# An antibody interface with mouse MsrB3

The target was the MsrB domain of mouse mitochondrial methionine-R-sulfoxide reductase B3: QQELRKRLTPLQYHVTQEKGTESAFEGEYTHHKDPGIYKCVVCGTPLFKSETKFDSGSGWPAFHDVISSEAIEFTDDFSYGMHRVETSCSQCGAHLGHIFDDGPRPTGKRYCINSASLSFTPA

The starting binder was an antibody Fv: VH: EVQLVQSGAEVKKPGSSVKVSCKASGYDFIFHKMHWVRQAPGQGLEWIGEIYPYYGRTNYNQKFKDRATLTVDKSTSTAYMELSSLRSEDTAVYYCARDTGLPDIPSLLDIWGQGTLVTVSS VL: DIQMTQSPSSVSASVGDRVTITCKASQGIGNLLAWYQQKPGKSPKLLIYAGNNRASGVPSRFSDSGSGTDFTLTISSLQPEDFATYFCQQAKTSRVTFGGGTKVEIK

Modelled complex:
């Protein structure tokens, strides 16, 4: 916890450890298009390939598929009178964002992810 | 609880500037965008711009970008809107409004300040 | 910018009436629309957002329908406290735009 506060920016800590959401259109990876791998900023677990990233217009990075089915844990989220499904890193529990059923083919899924939860390794 | 308290009404002459303050309390100020919206007498709502206190990054309605300046003081949790080169058409109530920061909803204004009347007259 | 066209500009109604207000976006916004209620001399209050999600304390007589570009706010049985001006707002982009407003007045 104290180590994470020293290693993570206040925003990264707020998002990953306190289930915060970065403001729309402010994230480093919202419009990022470089080929590579997006990883959990906390533990480095690979989460998404750049090939699955798409422009959702939502203001947050969006992916239609996860790098492996075991990388992300799903939890029901009933906050704000809404039912959504939280995504978190299965290895370390860091909050990532939410998943929706309004995504593109082939999966029909949209992983709506905070840039502050991610780091990027170029191809 | 969550509150936005704005500075008091102002009477200004054409050509001058006004700076309205918006003091936030009850939430973590730096993680929510602050929006500024005005309403001329008998008129609708007009968005001026937004500021993200964490980075100090601003976006402005094109109409105002040459005259409006949005700033924050993180240490006092206070947002400011300055409008220069005032004209009579700038007479309005000016509101600050907090962005909810909800996932997947880019701009939703859940808490509004009480408004600050700015009157521009000779 | 996404233009928001709201109609009617005003409506006269009696307590108990069903009131509908329409809002049209110049391009698709999914369900990312907000409705605000503003009483005279007061700041706007968030009413409904992102589909039919009512803000805290908003009674169930308020509902929203529509998606894409065409949206309707419905007050199923108008109450005395509902006489106010209502605004729609697209919530899809950081560049916020509002509808022109609808004043609901006592008949």

Numbering is sequential along each chain. All structures and binding effects here were inferred by computation, not observed in experiments.

At the center of the site, heavy-chain CDR-H3 lay against target T21, W60, H98 and their neighbors. Heavy-chain CDR-H1 and CDR-H2 covered the target's helical P10, L11 and H14 and its loop around S23 and E26. The light chain met target Y80 and M82.

## The rim and the central loop

The first mutant, light-chain S94M, was computed to be unfavorable. The CDR-L3 serine had only grazed target F25, whereas methionine rested against it, and heavy-chain D104 gained contact with target C112. These added contacts did not explain the loss. The starting design remained the incumbent, the best design so far and the parent of the next mutant.

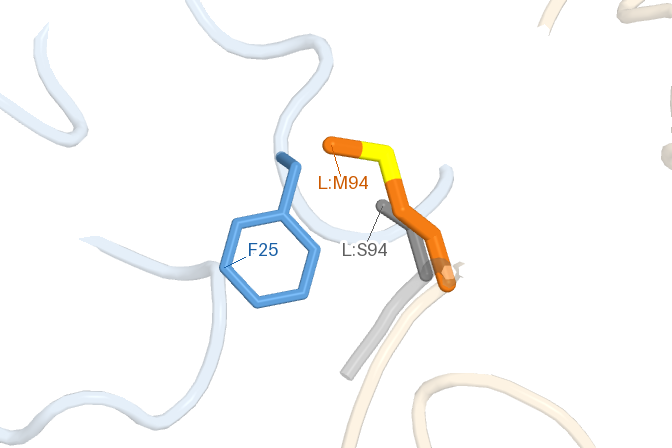
Light-chain S94M beside target F25, with the old side chain gray, the new one orange and the target blue. Dashes in these pictures mark polar contacts in a single prediction; the text follows the consensus of the predictions, so the two can differ.

Heavy-chain D28N with T100H was predicted to be neutral. Position 28, in CDR-H1, made no lasting target contact with either side chain. The new CDR-H3 histidine reached target Y80, but heavy-chain P103 lost its packing against target T21 and R84, perhaps an even trade. Neither substitution was kept.

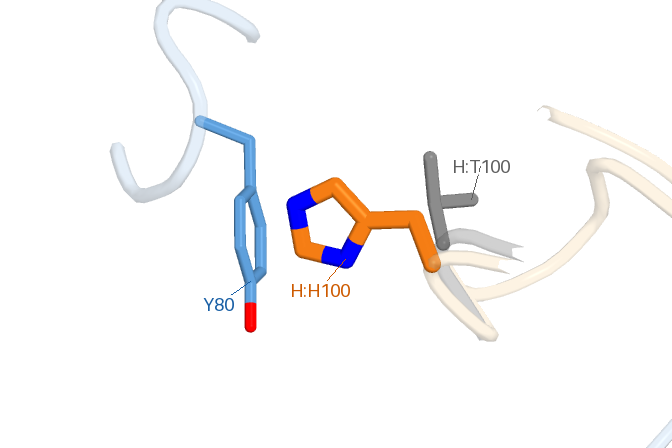
Heavy-chain T100H with target Y80.

Combining heavy-chain K33T with light-chain T93L gave a predicted loss. The CDR-H1 lysine had touched target S23, hydrogen-bonded to the backbone of target A24 and formed a salt bridge with target E26. Threonine offered only a hydrogen bond to target S23. In CDR-L3, leucine gave up a marginal contact with target F25. Neither substitution could be blamed separately, and the incumbent stood.

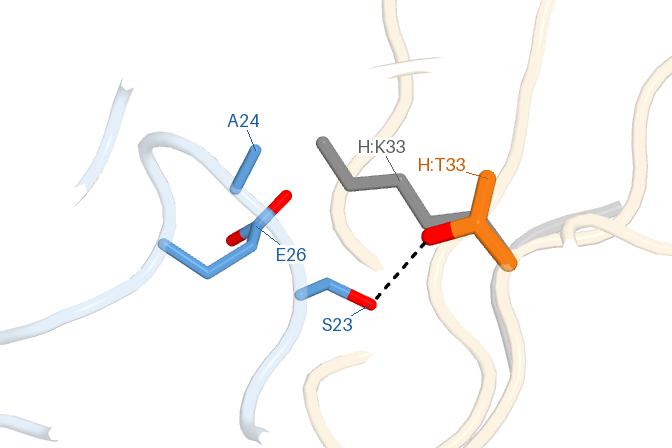
Heavy-chain K33T with target S23, A24 and E26.

The mutant bearing heavy-chain D28N and P103I was superior by the score. Heavy-chain N28 again stayed clear of the target. In CDR-H3, isoleucine kept proline's contacts with target T21 and H98, lost the packing and backbone hydrogen bond with target R84, and reached target W60, C112 and I113. A larger, branched hydrocarbon plausibly filled this largely nonpolar pocket better, although P103I was not tested alone. Both substitutions entered the incumbent.

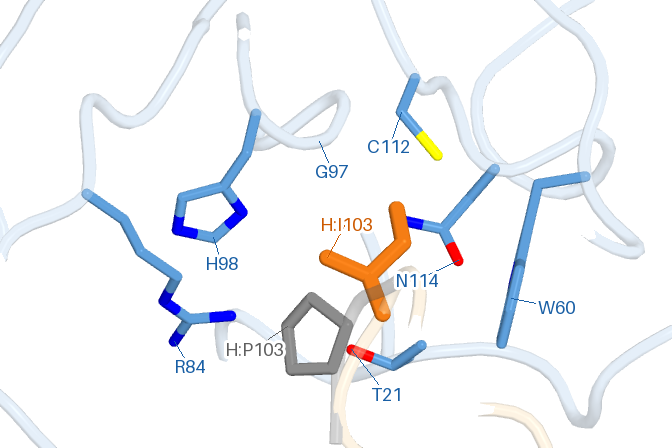
Heavy-chain P103I among target T21, W60, R84, H98 and C112.

## CDR-H2, between the target's helix and loop

Heavy-chain Y54W was expected to reduce affinity. Tryptophan still lay against target P10 and L11, but tyrosine's hydrogen bond to the target L11 backbone disappeared, and heavy-chain I103 lost touch with target I113. The bulkier ring, lacking a hydroxyl, may have seated the binder less well. Tyrosine stayed.

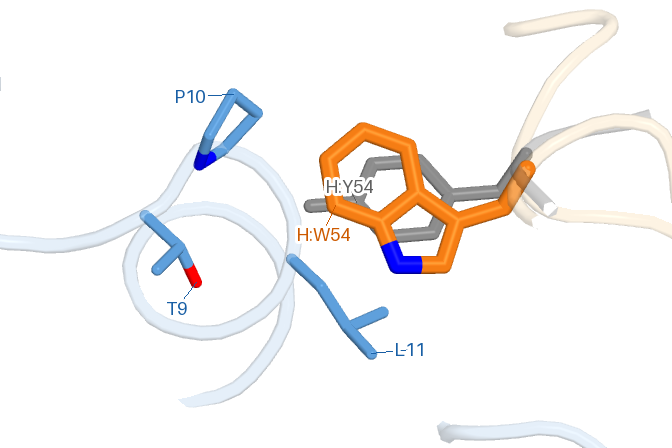
Heavy-chain Y54W beside target T9, P10 and L11.

With heavy-chain R57K, predicted binding was essentially unchanged. Lysine reproduced arginine's packing and salt bridge with target E26, suggesting that either long, positive side chain could serve. Elsewhere, contact was gained with target F25 and lost with target I113, among other shifts. The incumbent kept its arginine.

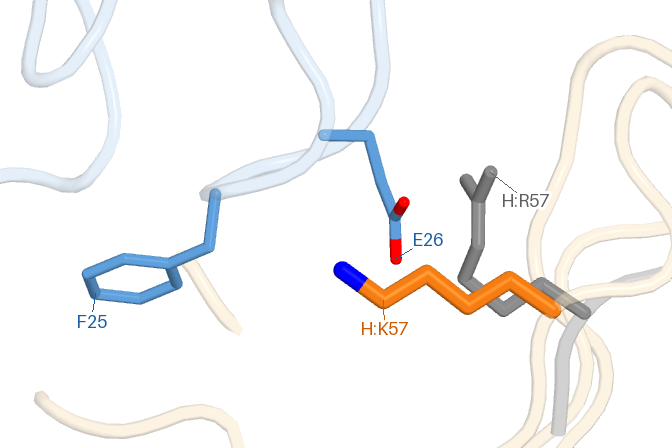
Heavy-chain R57K with target F25 and E26.

Heavy-chain Y52S together with T100H was level with the incumbent by the score. Serine replaced the tyrosine's packing against target S23 and E26 with a hydrogen bond to that glutamate. Histidine again met target Y80, and heavy-chain Y55 settled against target L11. The new contacts may have offset the missing ring, but the pair was not adopted.

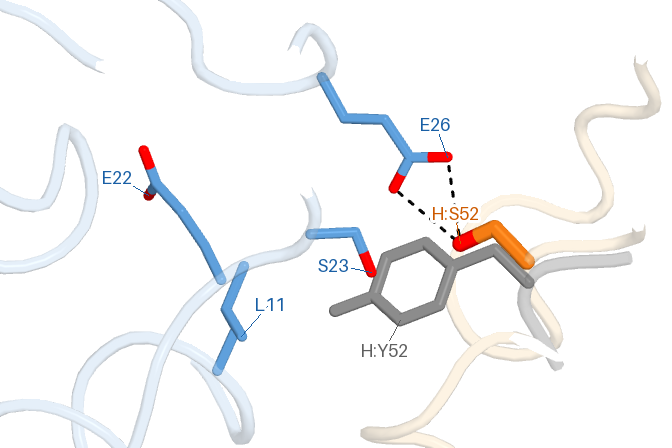
Heavy-chain Y52S with target L11, E22, S23 and E26.

## Around the target loop from T21 to E26

Heavy-chain L102E was predicted to be deleterious. The CDR-H3 leucine had rested against target Y80 and M82. Glutamate kept the former contact, lost the latter, and hydrogen-bonded to target H14 and the target T21 backbone. Meanwhile, heavy-chain I103 lost contact with target T21, W60 and H98. The polar bonds seemingly came at the cost of the loop's hydrophobic fit, and leucine was retained.

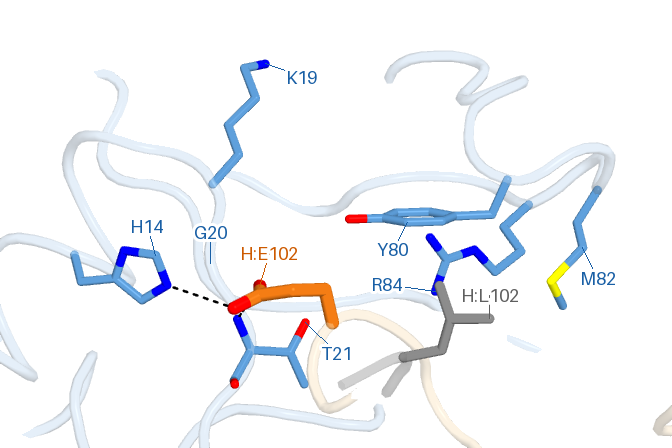
Heavy-chain L102E among target H14, T21, Y80, M82 and R84.

Heavy-chain K33T, this time alone, produced a predicted gain. Threonine hydrogen-bonded to target S23, replacing lysine's contacts with target S23, A24 and E26, and heavy-chain Y55 reached target L11. In this incumbent, unlike the starting design, lysine had no salt bridge to surrender, so a small polar residue may have been the better fit. The earlier loss could have reflected that difference or the accompanying light-chain T93L. K33T was carried forward.

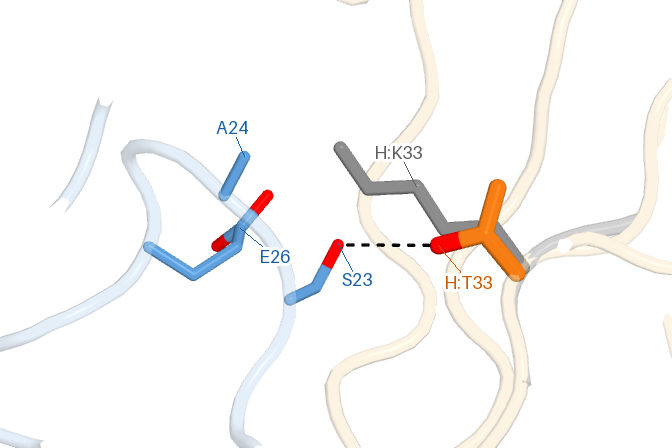
Heavy-chain K33T beside target S23, A24 and E26.

Heavy-chain Y52H plus P106E brought a large predicted loss. Histidine exchanged tyrosine's packing for a hydrogen bond to target S23, while heavy-chain T33 lost its own bond to that serine. The CDR-H3 proline had nestled against target A24, F25 and W60, but glutamate touched only the alanine. Putting a flexible, charged residue against this aromatic patch was a likely cost, though the histidine's share was unknown. Both substitutions were discarded.

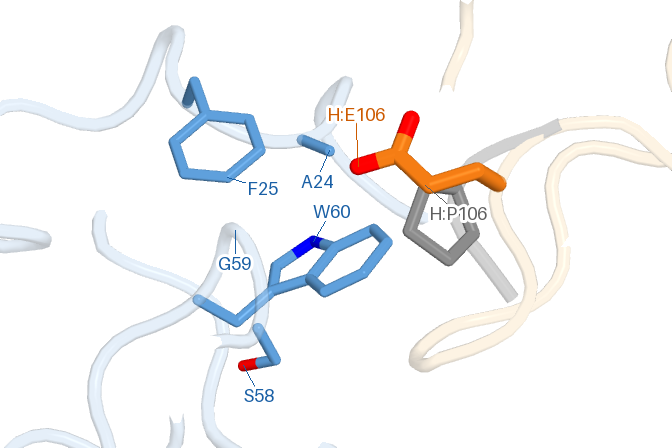
Heavy-chain P106E with target A24, F25, S58 and W60.

Pairing heavy-chain G101N with light-chain S94E was computed to make little difference. In CDR-H3, glycine's backbone hydrogen bond to target T21 gave way to a bond between asparagine and target S23. The light-chain glutamate leaned on target F25, as methionine had, again without evident benefit. The incumbent was unchanged.

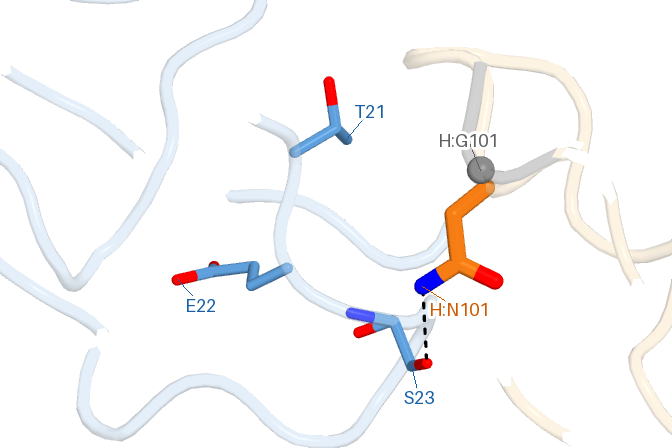
Heavy-chain G101N beside target T21, E22 and S23.

The heavy-chain reversion T33K, combined with T100H, was inferior by the score. Lysine recovered its original contacts, including the salt bridge with target E26, and histidine met target Y80. However, heavy-chain E50 now sat near the like-charged target E26, heavy-chain Y54 and Y55 lost packing against the target helix, and heavy-chain G101 lost its bond to target T21. Since earlier T100H mutants had been neutral, lysine was the likelier cause, though not an isolated one. Neither substitution was kept.

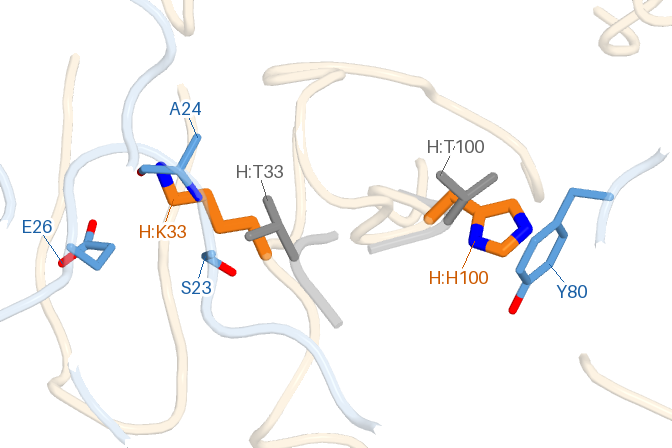
Heavy-chain T33K and T100H with target S23, A24, E26 and Y80.

Together, heavy-chain Y52S and R57K were expected to enhance affinity slightly. Serine again traded ring packing for a hydrogen bond to target E26, lysine touched that glutamate without arginine's salt bridge, and heavy-chain Y54 regained its bond to the target L11 backbone. Each substitution had appeared in a neutral mutant, so the small gain may have depended on their pairing or on heavy-chain T33. This mutant became the incumbent.

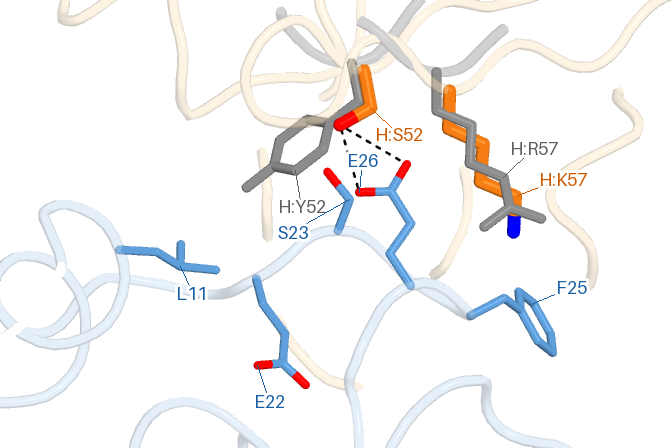
Heavy-chain Y52S and R57K with target L11, S23, F25 and E26.

## The pocket at target W60 and H98

Heavy-chain T33S with I103D was computed to be strongly unfavorable. Serine preserved the hydrogen bond to target S23. Aspartate formed a salt bridge with target R84 and hydrogen bonds to target H98, but abandoned target W60, C112 and I113. Neighboring heavy-chain D104 also switched its salt bridge from target R110 to R84. The aspartate, though not tested alone, was the probable cause, since polar bonds often fail to repay the cost of burying a charge. The incumbent stood.

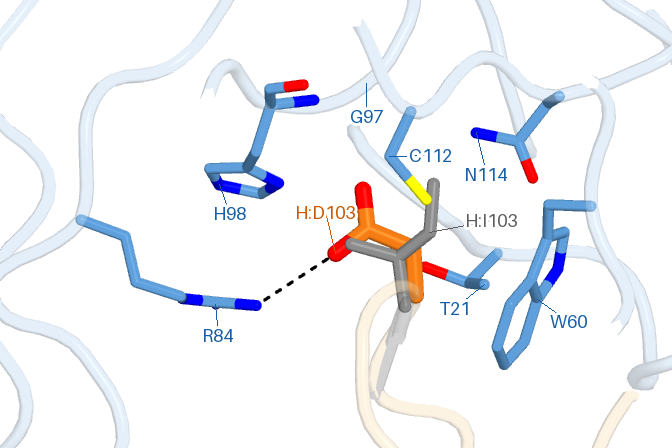
Heavy-chain I103D among target T21, W60, R84, H98 and C112.

## The whole interface

The best design carried heavy-chain D28N, K33T, Y52S, R57K and P103I, with the light chain unchanged. It was far superior to the start by the score, and its interface was predicted with confidence.

Its sequence was: VH: EVQLVQSGAEVKKPGSSVKVSCKASGYNFIFHTMHWVRQAPGQGLEWIGEISPYYGKTNYNQKFKDRATLTVDKSTSTAYMELSSLRSEDTAVYYCARDTGLIDIPSLLDIWGQGTLVTVSS VL: DIQMTQSPSSVSASVGDRVTITCKASQGIGNLLAWYQQKPGKSPKLLIYAGNNRASGVPSRFSDSGSGTDFTLTISSLQPEDFATYFCQQAKTSRVTFGGGTKVEIK

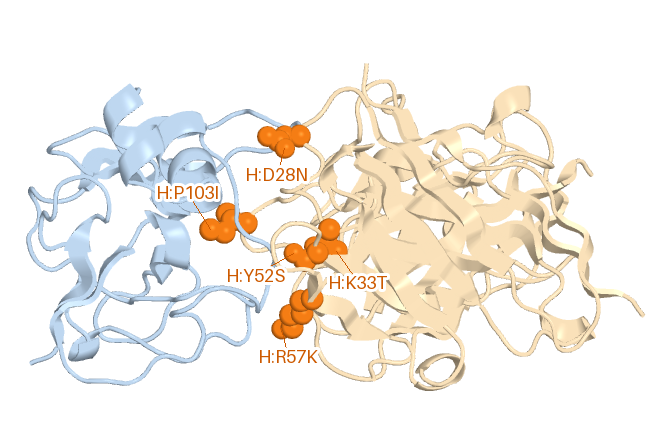
The final complex, with the target pale blue, the binder pale orange and the side chains that differ from the start as orange spheres.

The predictions favored a hydrophobic center in heavy-chain CDR-H3: L102 against target Y80 and M82, I103 in the pocket at target W60 and C112, and P106 against target F25 and W60. Beside them, heavy-chain D104 paired with target R110, and light-chain Y49 and N53 covered target M82.

Against the target helix, they favored keeping the aromatic heavy-chain F31, Y54 and Y55, although only position 54 was varied. Near target S23 and E26, they favored small hydroxyl-bearing residues at heavy-chain 33 and, more tentatively, 52, with lysine or arginine at 57. These preferences appeared to depend on the surrounding sequence.

The changes to avoid were tryptophan at heavy-chain 54, methionine at light-chain 94, and acidic residues at heavy-chain 102 and probably 103 and 106. New hydrogen bonds and salt bridges brought no predicted gain when the central hydrophobic packing was lost.